A tryptophan flanked by phenylalanines marks the binding site on this target, a phage head-tail adapter protein from Cupriavidus. Facing it is a 68-residue minibinder with two helices. None of these binders has been made or tested; their structures and binding outcomes are all computed.

Target sequence: MGFDPAVFWSAFRSAGMLTTASWSGGPDFDVGFEEPETLMVEGALHVAERTIEYQTQDAPTLRRDDVVTIDGKRYRLSQTPQKQGDGFFSRAVLETAP

Starting binder: MKLSEEEKEEQMRYGLRIMDSMLDIADRVLRYKLRDLSPEEREEEMKRRRRSMRETFLEPLMEFLAQN

Predicted complex (target, then binder):
């Protein structure tokens, strides 16, 4: 068995980079949560997407249209999560949900 | 089990790739979290946090390679 990057994820939590997400499809799980803001980058206006990144193993069945709750607010996955880092991570784009 | 030198190289590249991806995630998380700082203060804090996390991540990767 090779190097297990789950040790990195533990350090990420200790550094305050993770927030808890809850959903009906399984246990709560930790996410890196990026919230949108409007930025001026090189003279152009940009809006960052709202996303979560998470260990794929923490929510392997999370899919498009699932709803997650983060900090008491509900969000829907607007796209199928995309695997990254040879599948270690998944990244999902969120939109607000009712 | 012990790794060959080729296997160690592969594991090092994998660990570094994952680490870089996580540091990029951290930058995106921090950009919003630190939005109340001036732009200069925010960039400096993000650089400091990135360096600190990189040091933290390298330690277990180097230990894994040394033990295997």
């Amino acid at each position: 068995m090779g190097f297990d990057p789950a040790v990195f994820w533990s350090a990420f939590r200790s550094a305050g980079m993770l927030t808890t997400a809850s959903w009906s499809g399984g246990p709560d799980f930790d996410v890196g949560f990026e919230e949108p803001e409007t930025l001026m980058v090189e003279g152009a206006l940009h809006v960052a997407e709202r996303t979560i990144e998470y260990q794929t193993q923490d929510a392997p069945t999370l899919r498009r249209d699932d709803v997650v709750t983060i900090d008491g607010k509900r969000y829907r996955l607007s796209q199928t999560p995309q695997k990254q880092g040879d599948g270690f991570f998944s990244r999902a784009v969120l939109e607000t949900a009712p | 089990m012990k790794l060959s030198e080729e296997e160690k190289e592969e594991q090092m590249r994998y660990g570094l790739r994952i680490m870089d991806s996580m540091l990029d995630i951290a930058d995106r998380v921090l950009r919003y979290k630190l939005r109340d700082l001036s732009p200069e203060e925010r960039e400096e804090e993000m650089k400091r946090r990135r360096r600190s996390m990189r040091e933290t991540f390298l330690e277990p990767l180097m230990e894994f390679l040394a033990q295997n």

Each mutant applies its swaps to the best design so far. Residues belong to the binder unless marked as the target's.

## Mutant 1

What are I25A, R35E and R49D likely to do to binding?

Prediction: Likely diminish it greatly. Ile25, in the first helix, rests against target Phe12, Glu53 and Phe89, while alanine reaches only the glutamate. Positions 35 and 49 have little contact to lose, so uncovering the two rings is a plausible cause.

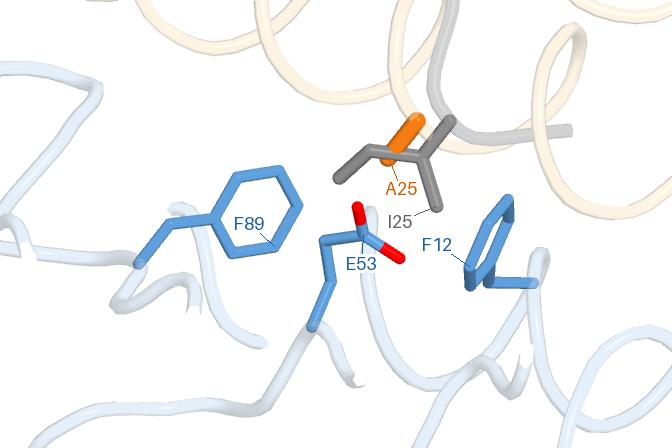
I25A beside target Phe12, Glu53 and Phe89, with the old side chain gray, the new one orange and target residues blue. In every panel, a dashed line is a polar contact in that particular model; a bond that most other predictions lack is treated as absent in the text.

## Mutant 2

Consider Q11L, I25L and R49Y. Do they raise, lower or preserve binding?

Prediction: They lower it sharply. The mutant cannot be placed reliably, so its contacts are unknown. Leucine cannot reproduce a glutamine side chain's hydrogen bonds, which may cost Gln11's link to the target Phe3 backbone.

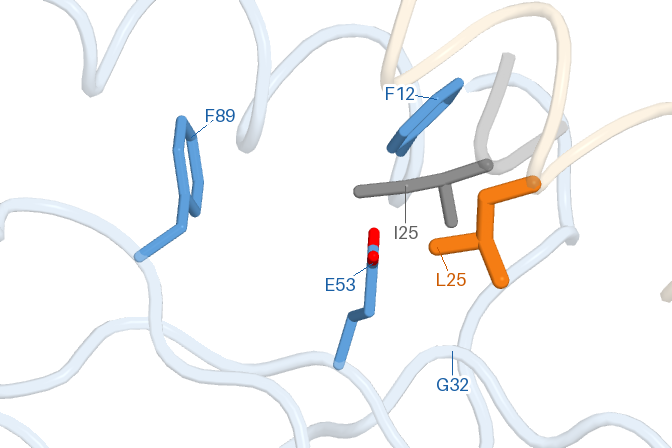
I25L beside target Phe12, Glu53 and Phe89.

## Mutant 3

How would binding shift if the binder took on R28K and F64A?

Prediction: It would likely weaken considerably. Arg28 forms salt bridges with target Glu34 and Glu53, and lysine keeps only the latter. In the second helix, alanine gives up Phe64's contact with target Gly2 and Phe3. Either loss could matter.

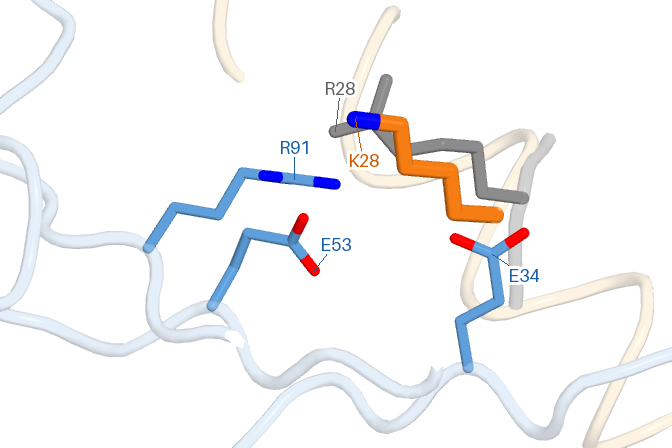
R28K beside target Glu34, Glu53 and Arg91.

## Mutant 4

Is I18M with F57Q a gain or a loss for binding?

Prediction: Seemingly a heavy loss, with no dependable placement. Ile18 sits among target Pro5, Phe8, Phe88 and Phe89, and Phe57 covers target Phe8, Ala11 and Phe12. Both swaps may disturb this aromatic patch.

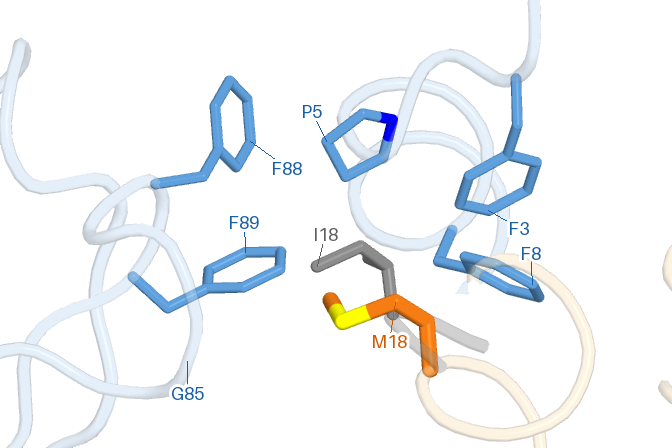
I18M among target Pro5, Phe8, Phe88 and Phe89.

## Mutant 5

Assume M22R, I25V, L61V and F64V are introduced. Is binding predicted to drop?

Prediction: Yes, steeply, and the new arrangement is uncertain. Met22 nestles among target Phe8, Trp9, Phe12 and Phe89, where burying arginine's charge is probably costly. The valines also shrink side chains that meet the target's phenylalanines.

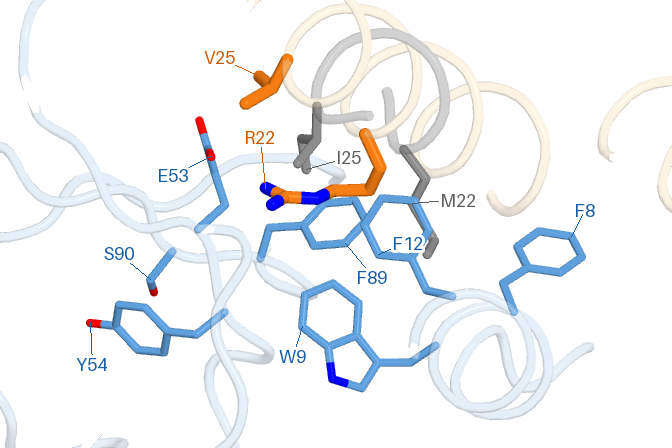
M22R and I25V, laid onto the earlier design's pose, near target Phe8, Trp9, Phe12 and Phe89.

## Mutant 6

What is the expected effect of V29N and F57R on complex formation?

Prediction: Complex formation is favored. Val29 merely leans on target Met17 and Gly32, whereas asparagine hydrogen-bonds to target Thr19 and the backbone of target Met17 and Phe33. Arg57 surrenders most of the old ring's contact, and the binder shifts. The new bonds may outweigh that loss, though neither swap is tested alone. Both carry forward.

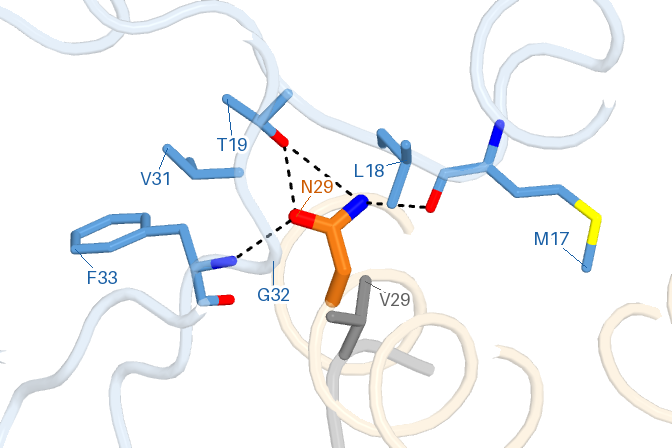
V29N beside target Met17, Thr19, Gly32 and Phe33.

## Mutant 7

What are M19G, D20E and K33L likely to do to binding?

Prediction: Likely enhance it. Met19 presses on target Phe8, while glycine only grazes target Phe8 and Phe12. Position 20 stays out of contact, and Leu33, like the lysine, skims the target around Leu18. These contacts do not explain the gain. All three swaps are kept.

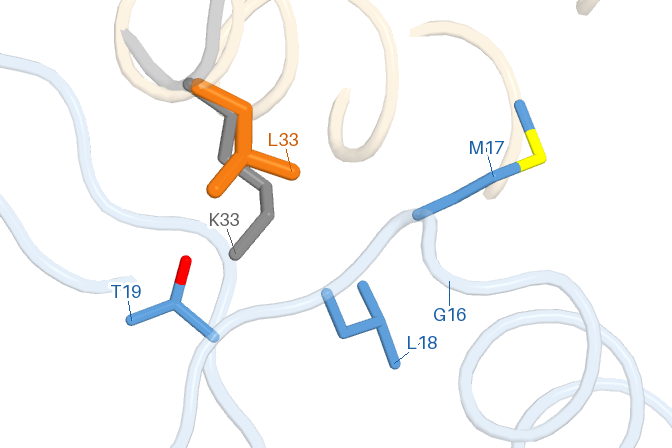
K33L beside target Gly16, Met17, Leu18 and Thr19.

## Mutant 8

Consider Q11L, N29Y, R57L and L58M. Do they raise, lower or preserve binding?

Prediction: They lower it greatly. Tyr29 finds a hydrogen bond to target Glu53 but forfeits all of asparagine's. Met58 loses leucine's contact with target Phe8 and Phe12, and as the binder shifts, Tyr14 leaves target Pro5 and Asp86. New contacts from Leu11 and Leu57 apparently cannot compensate.

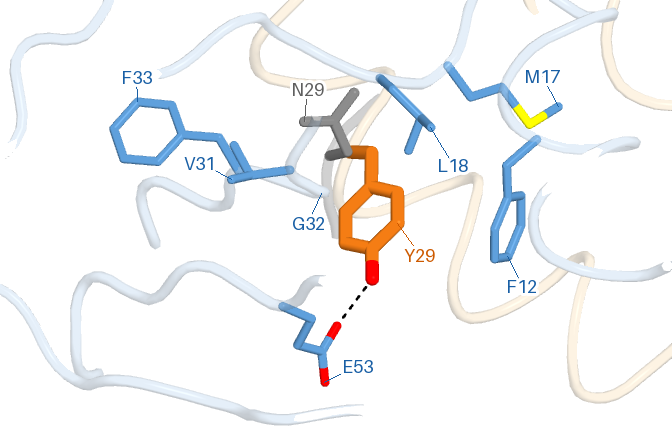
N29Y beside target Phe12, Leu18, Gly32 and Glu53.

## Mutant 9

How would binding shift with L33I and R42S?

Prediction: It would likely weaken severely, leaving no trustworthy model of the complex. Serine cannot replace Arg42's salt bridge to target Glu37. Leu33 makes only glancing contact, but isoleucine branches nearer the backbone and may suit the helix less.

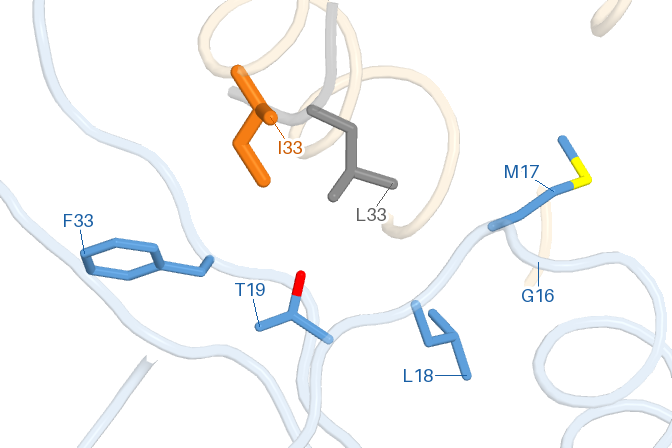
L33I, laid onto the earlier design's pose, near target Gly16, Met17, Leu18 and Thr19.

## Mutant 10

Is I25A with F64W a gain or a loss?

Prediction: Seemingly a large loss, with the binder's position unresolved. Ile25 now contacts target Trp9, Glu53 and Phe89, while Phe64 has no lasting partner. As in mutant 1, suspicion falls on shortening the isoleucine.

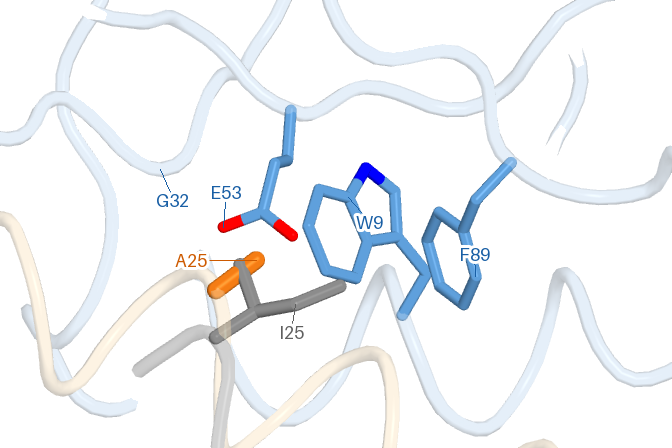
I25A, laid onto the earlier design's pose, near target Trp9, Glu53 and Phe89.

## Mutant 11

Assume G15A, S21T, P60I and F64W are introduced. Is binding predicted to drop?

Prediction: No, it is predicted to rise. Positions that had little or no contact now engage: Ala15 meets target Phe3 and Phe8, Thr21 meets target Phe89, and Ile60 meets target Val7 and Phe8. Trp64 covers target Gly2 and Phe3 and hydrogen-bonds to the target Met1 backbone. Replacing glycine and proline may also steady the helices. The credit cannot be divided, and all four carry forward.

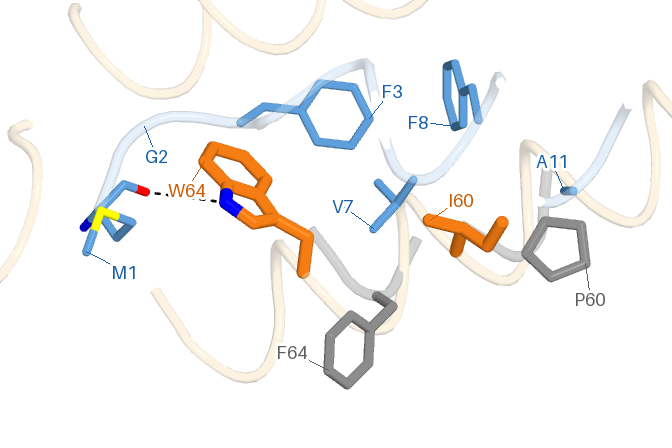
F64W and P60I beside target Met1, Gly2, Phe3, Val7 and Phe8.

## Mutant 12

What is the expected effect of Q11H and M22Y on complex formation?

Prediction: It is strongly disfavored. Tyr22 keeps methionine's neighbors and adds hydrogen bonds to target Gln55 and the target Pro5 backbone. However, His11 loses the bond to the target Phe3 backbone, Tyr14 its bond to target Asp86, and Arg28 its bridge to target Glu34. A rigid ring may fit the pocket less comfortably than flexible methionine.

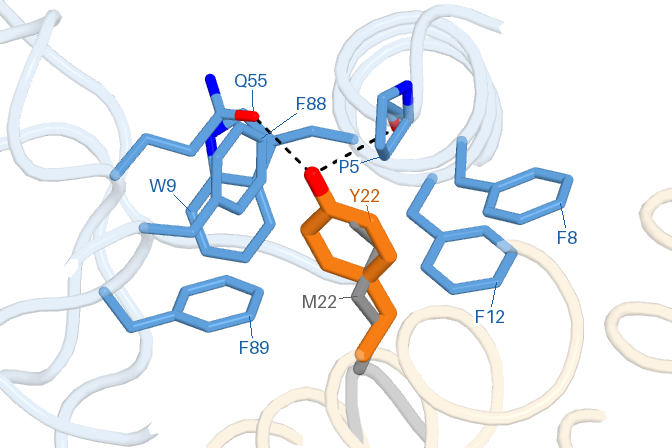
M22Y among target Pro5, Phe8, Trp9, Phe12 and Gln55.

## Mutant 13

What are S4T and S52A likely to do to binding?

Prediction: Likely nothing. Neither position holds the target before or after, and Tyr32's lost contact with target Glu35 appears to cost little. The swaps are not kept.

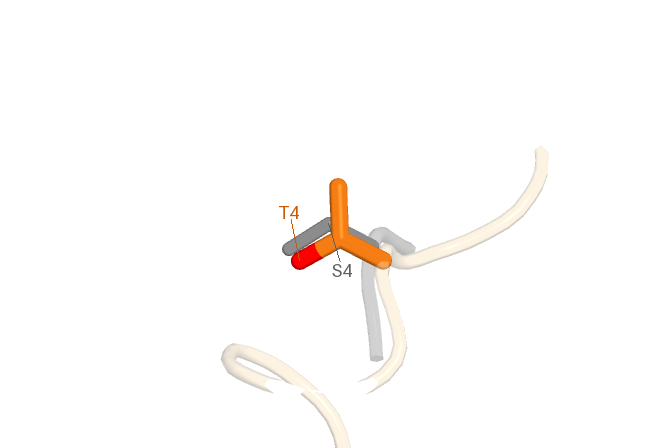
S4T, with no target residue near enough to draw.

## Mutant 14

Consider G19M, L37M and R54E. Do they raise, lower or preserve binding?

Prediction: They lower it. Restored Met19 touches target Phe8 and Phe12 more fully than glycine, while positions 37 and 54 remain off the interface. Added contact does not explain a decline, but together with mutant 7 this suggests that position 19 is better left small.

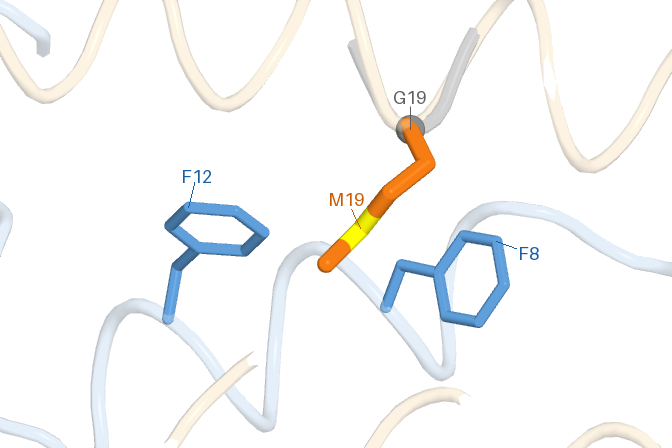
G19M beside target Phe8 and Phe12.

## Mutant 15

How would binding shift with L3A, I18M and R28L?

Prediction: It would likely weaken. Met18 retains isoleucine's partners and adds target Phe8, and Leu3 has only a faint contact to lose. Leu28 still touches target Glu34 but cannot form salt bridges with it or target Glu53, which seems the likeliest cost.

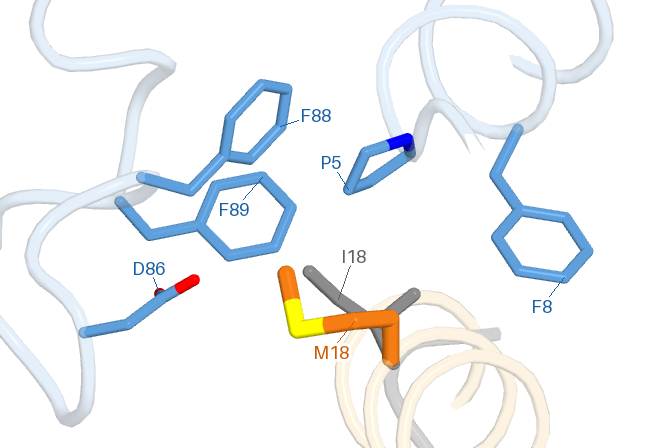
I18M among target Pro5, Phe8, Phe88 and Phe89.

## Mutant 16

Is the combination of M22W, L23I, M53I and I60L a gain or a loss?

Prediction: Seemingly a major loss. Trp22 keeps methionine's partners and Leu60 keeps isoleucine's, but Ile23 retreats from target Phe12 and Ile53 misses target Ala11. Ala15 also loses target Phe8, and Ile18 loses target Phe88, perhaps because the new shapes seat the first helix poorly.

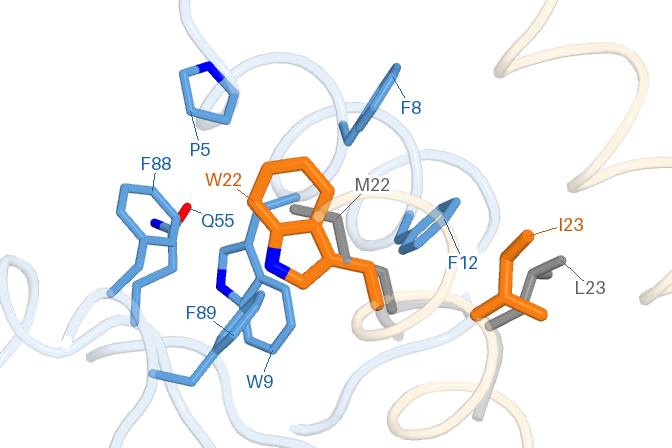
M22W and L23I near target Phe8, Trp9, Phe12 and Phe89.

## Mutant 17

Assume L3M, L30I, M53I and N68R are introduced. Is binding predicted to drop?

Prediction: Yes, a long way. Ile30 still meets target Met17, and position 3 has little at stake. Ile53 again falls short of target Ala11, while Arg68 drops asparagine's hydrogen bond to the target Met1 backbone. Both losses may contribute.

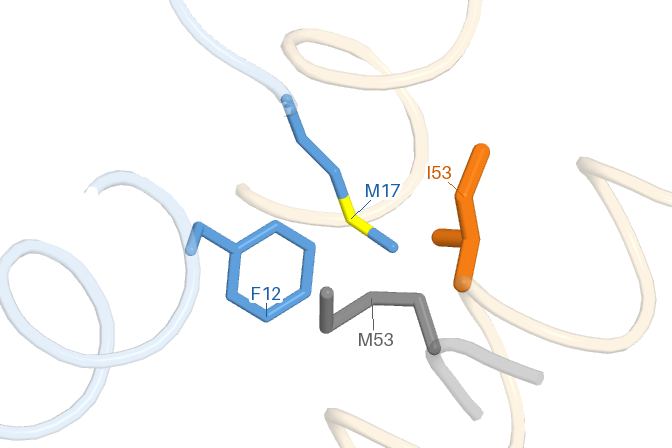
M53I beside target Phe12 and Met17, with the old binder laid onto the new pose.

## Mutant 18

What is the expected effect of A15D, I25L and R49N on complex formation?

Prediction: It is heavily disfavored, and no reliable arrangement emerges. Aspartate would put a charge where Ala15 meets target Phe3 and Phe8. Leucine reshapes the contact with target Trp9 and Phe89, and asparagine may be too short for Arg49's hydrogen bond to the target Gly16 backbone.

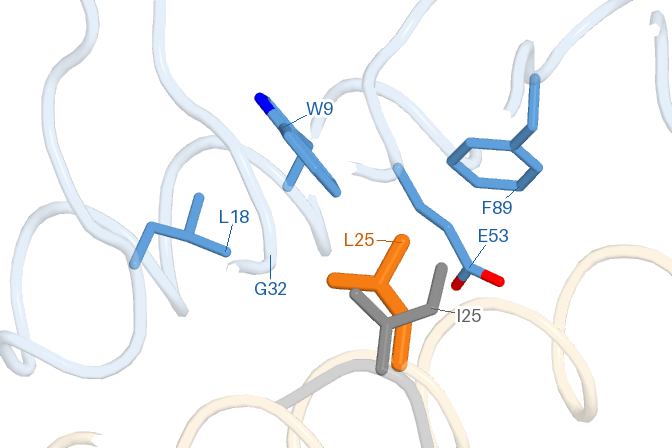
I25L beside target Trp9, Glu53 and Phe89.

## Mutant 19

What are Q11E, R28Q, N29L and M53F likely to do to binding?

Prediction: Likely diminish it greatly. Glu11 preserves glutamine's contacts, but Gln28 loses the salt bridges, Leu29 trades hydrogen bonds for nonpolar contact, and Phe53 misses target Ala11. Removing neighboring polar anchors together is a reasonable explanation.

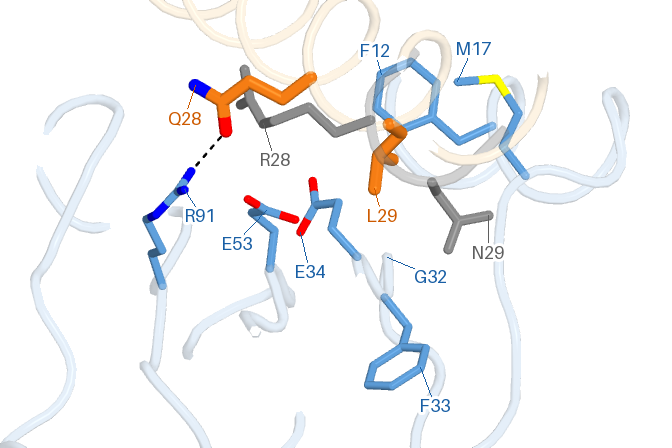
N29L and R28Q near target Met17, Phe33, Glu34 and Glu53.

## What the target wants

The best design overall is mutant 11, which carries G15A, M19G, D20E, S21T, V29N, K33L, F57R, P60I and F64W. It is predicted to bind far better than the start, and its interface is modelled with confidence.

Final binder: MKLSEEEKEEQMRYALRIGETMLDIADRNLRYLLRDLSPEEREEEMKRRRRSMRETRLEILMEWLAQN

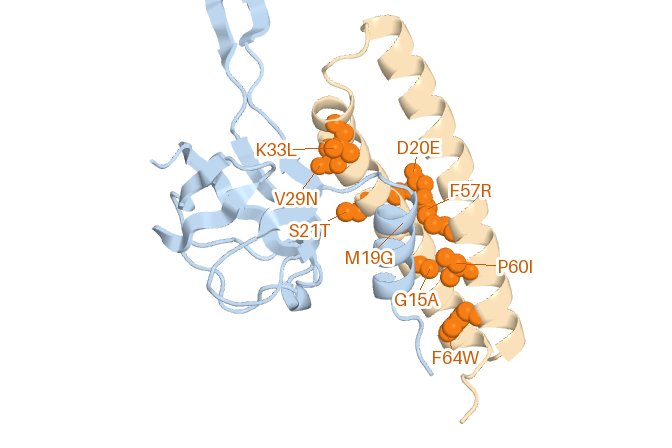
The final complex, with the target pale blue, the binder pale orange and side chains that differ from the start as orange spheres.

Because the swaps come in groups, preferences at single positions are inferences. The predictions favor a closely fitted nonpolar face over the target's aromatic patch: Ile18 against target Phe88 and Phe89, flexible Met22 among the rings around target Trp9, and Ile25 alongside. In the second helix, they favor unbranched Met53 spanning target Ala11, Phe12 and Met17. Small Ala15, with larger Ile60 and Trp64, extends that cover toward the target's N-terminus.

At the polar edge, they favor Asn29 for hydrogen bonds to the target's backbone and Thr19, and Arg28 opposite target Glu34 and Glu53. They argue against charge at 15 or 22, large rings at 22, methionine at 19, smaller or differently branched side chains at 25, and giving up the polar anchors at 28 and 29 for nonpolar contact.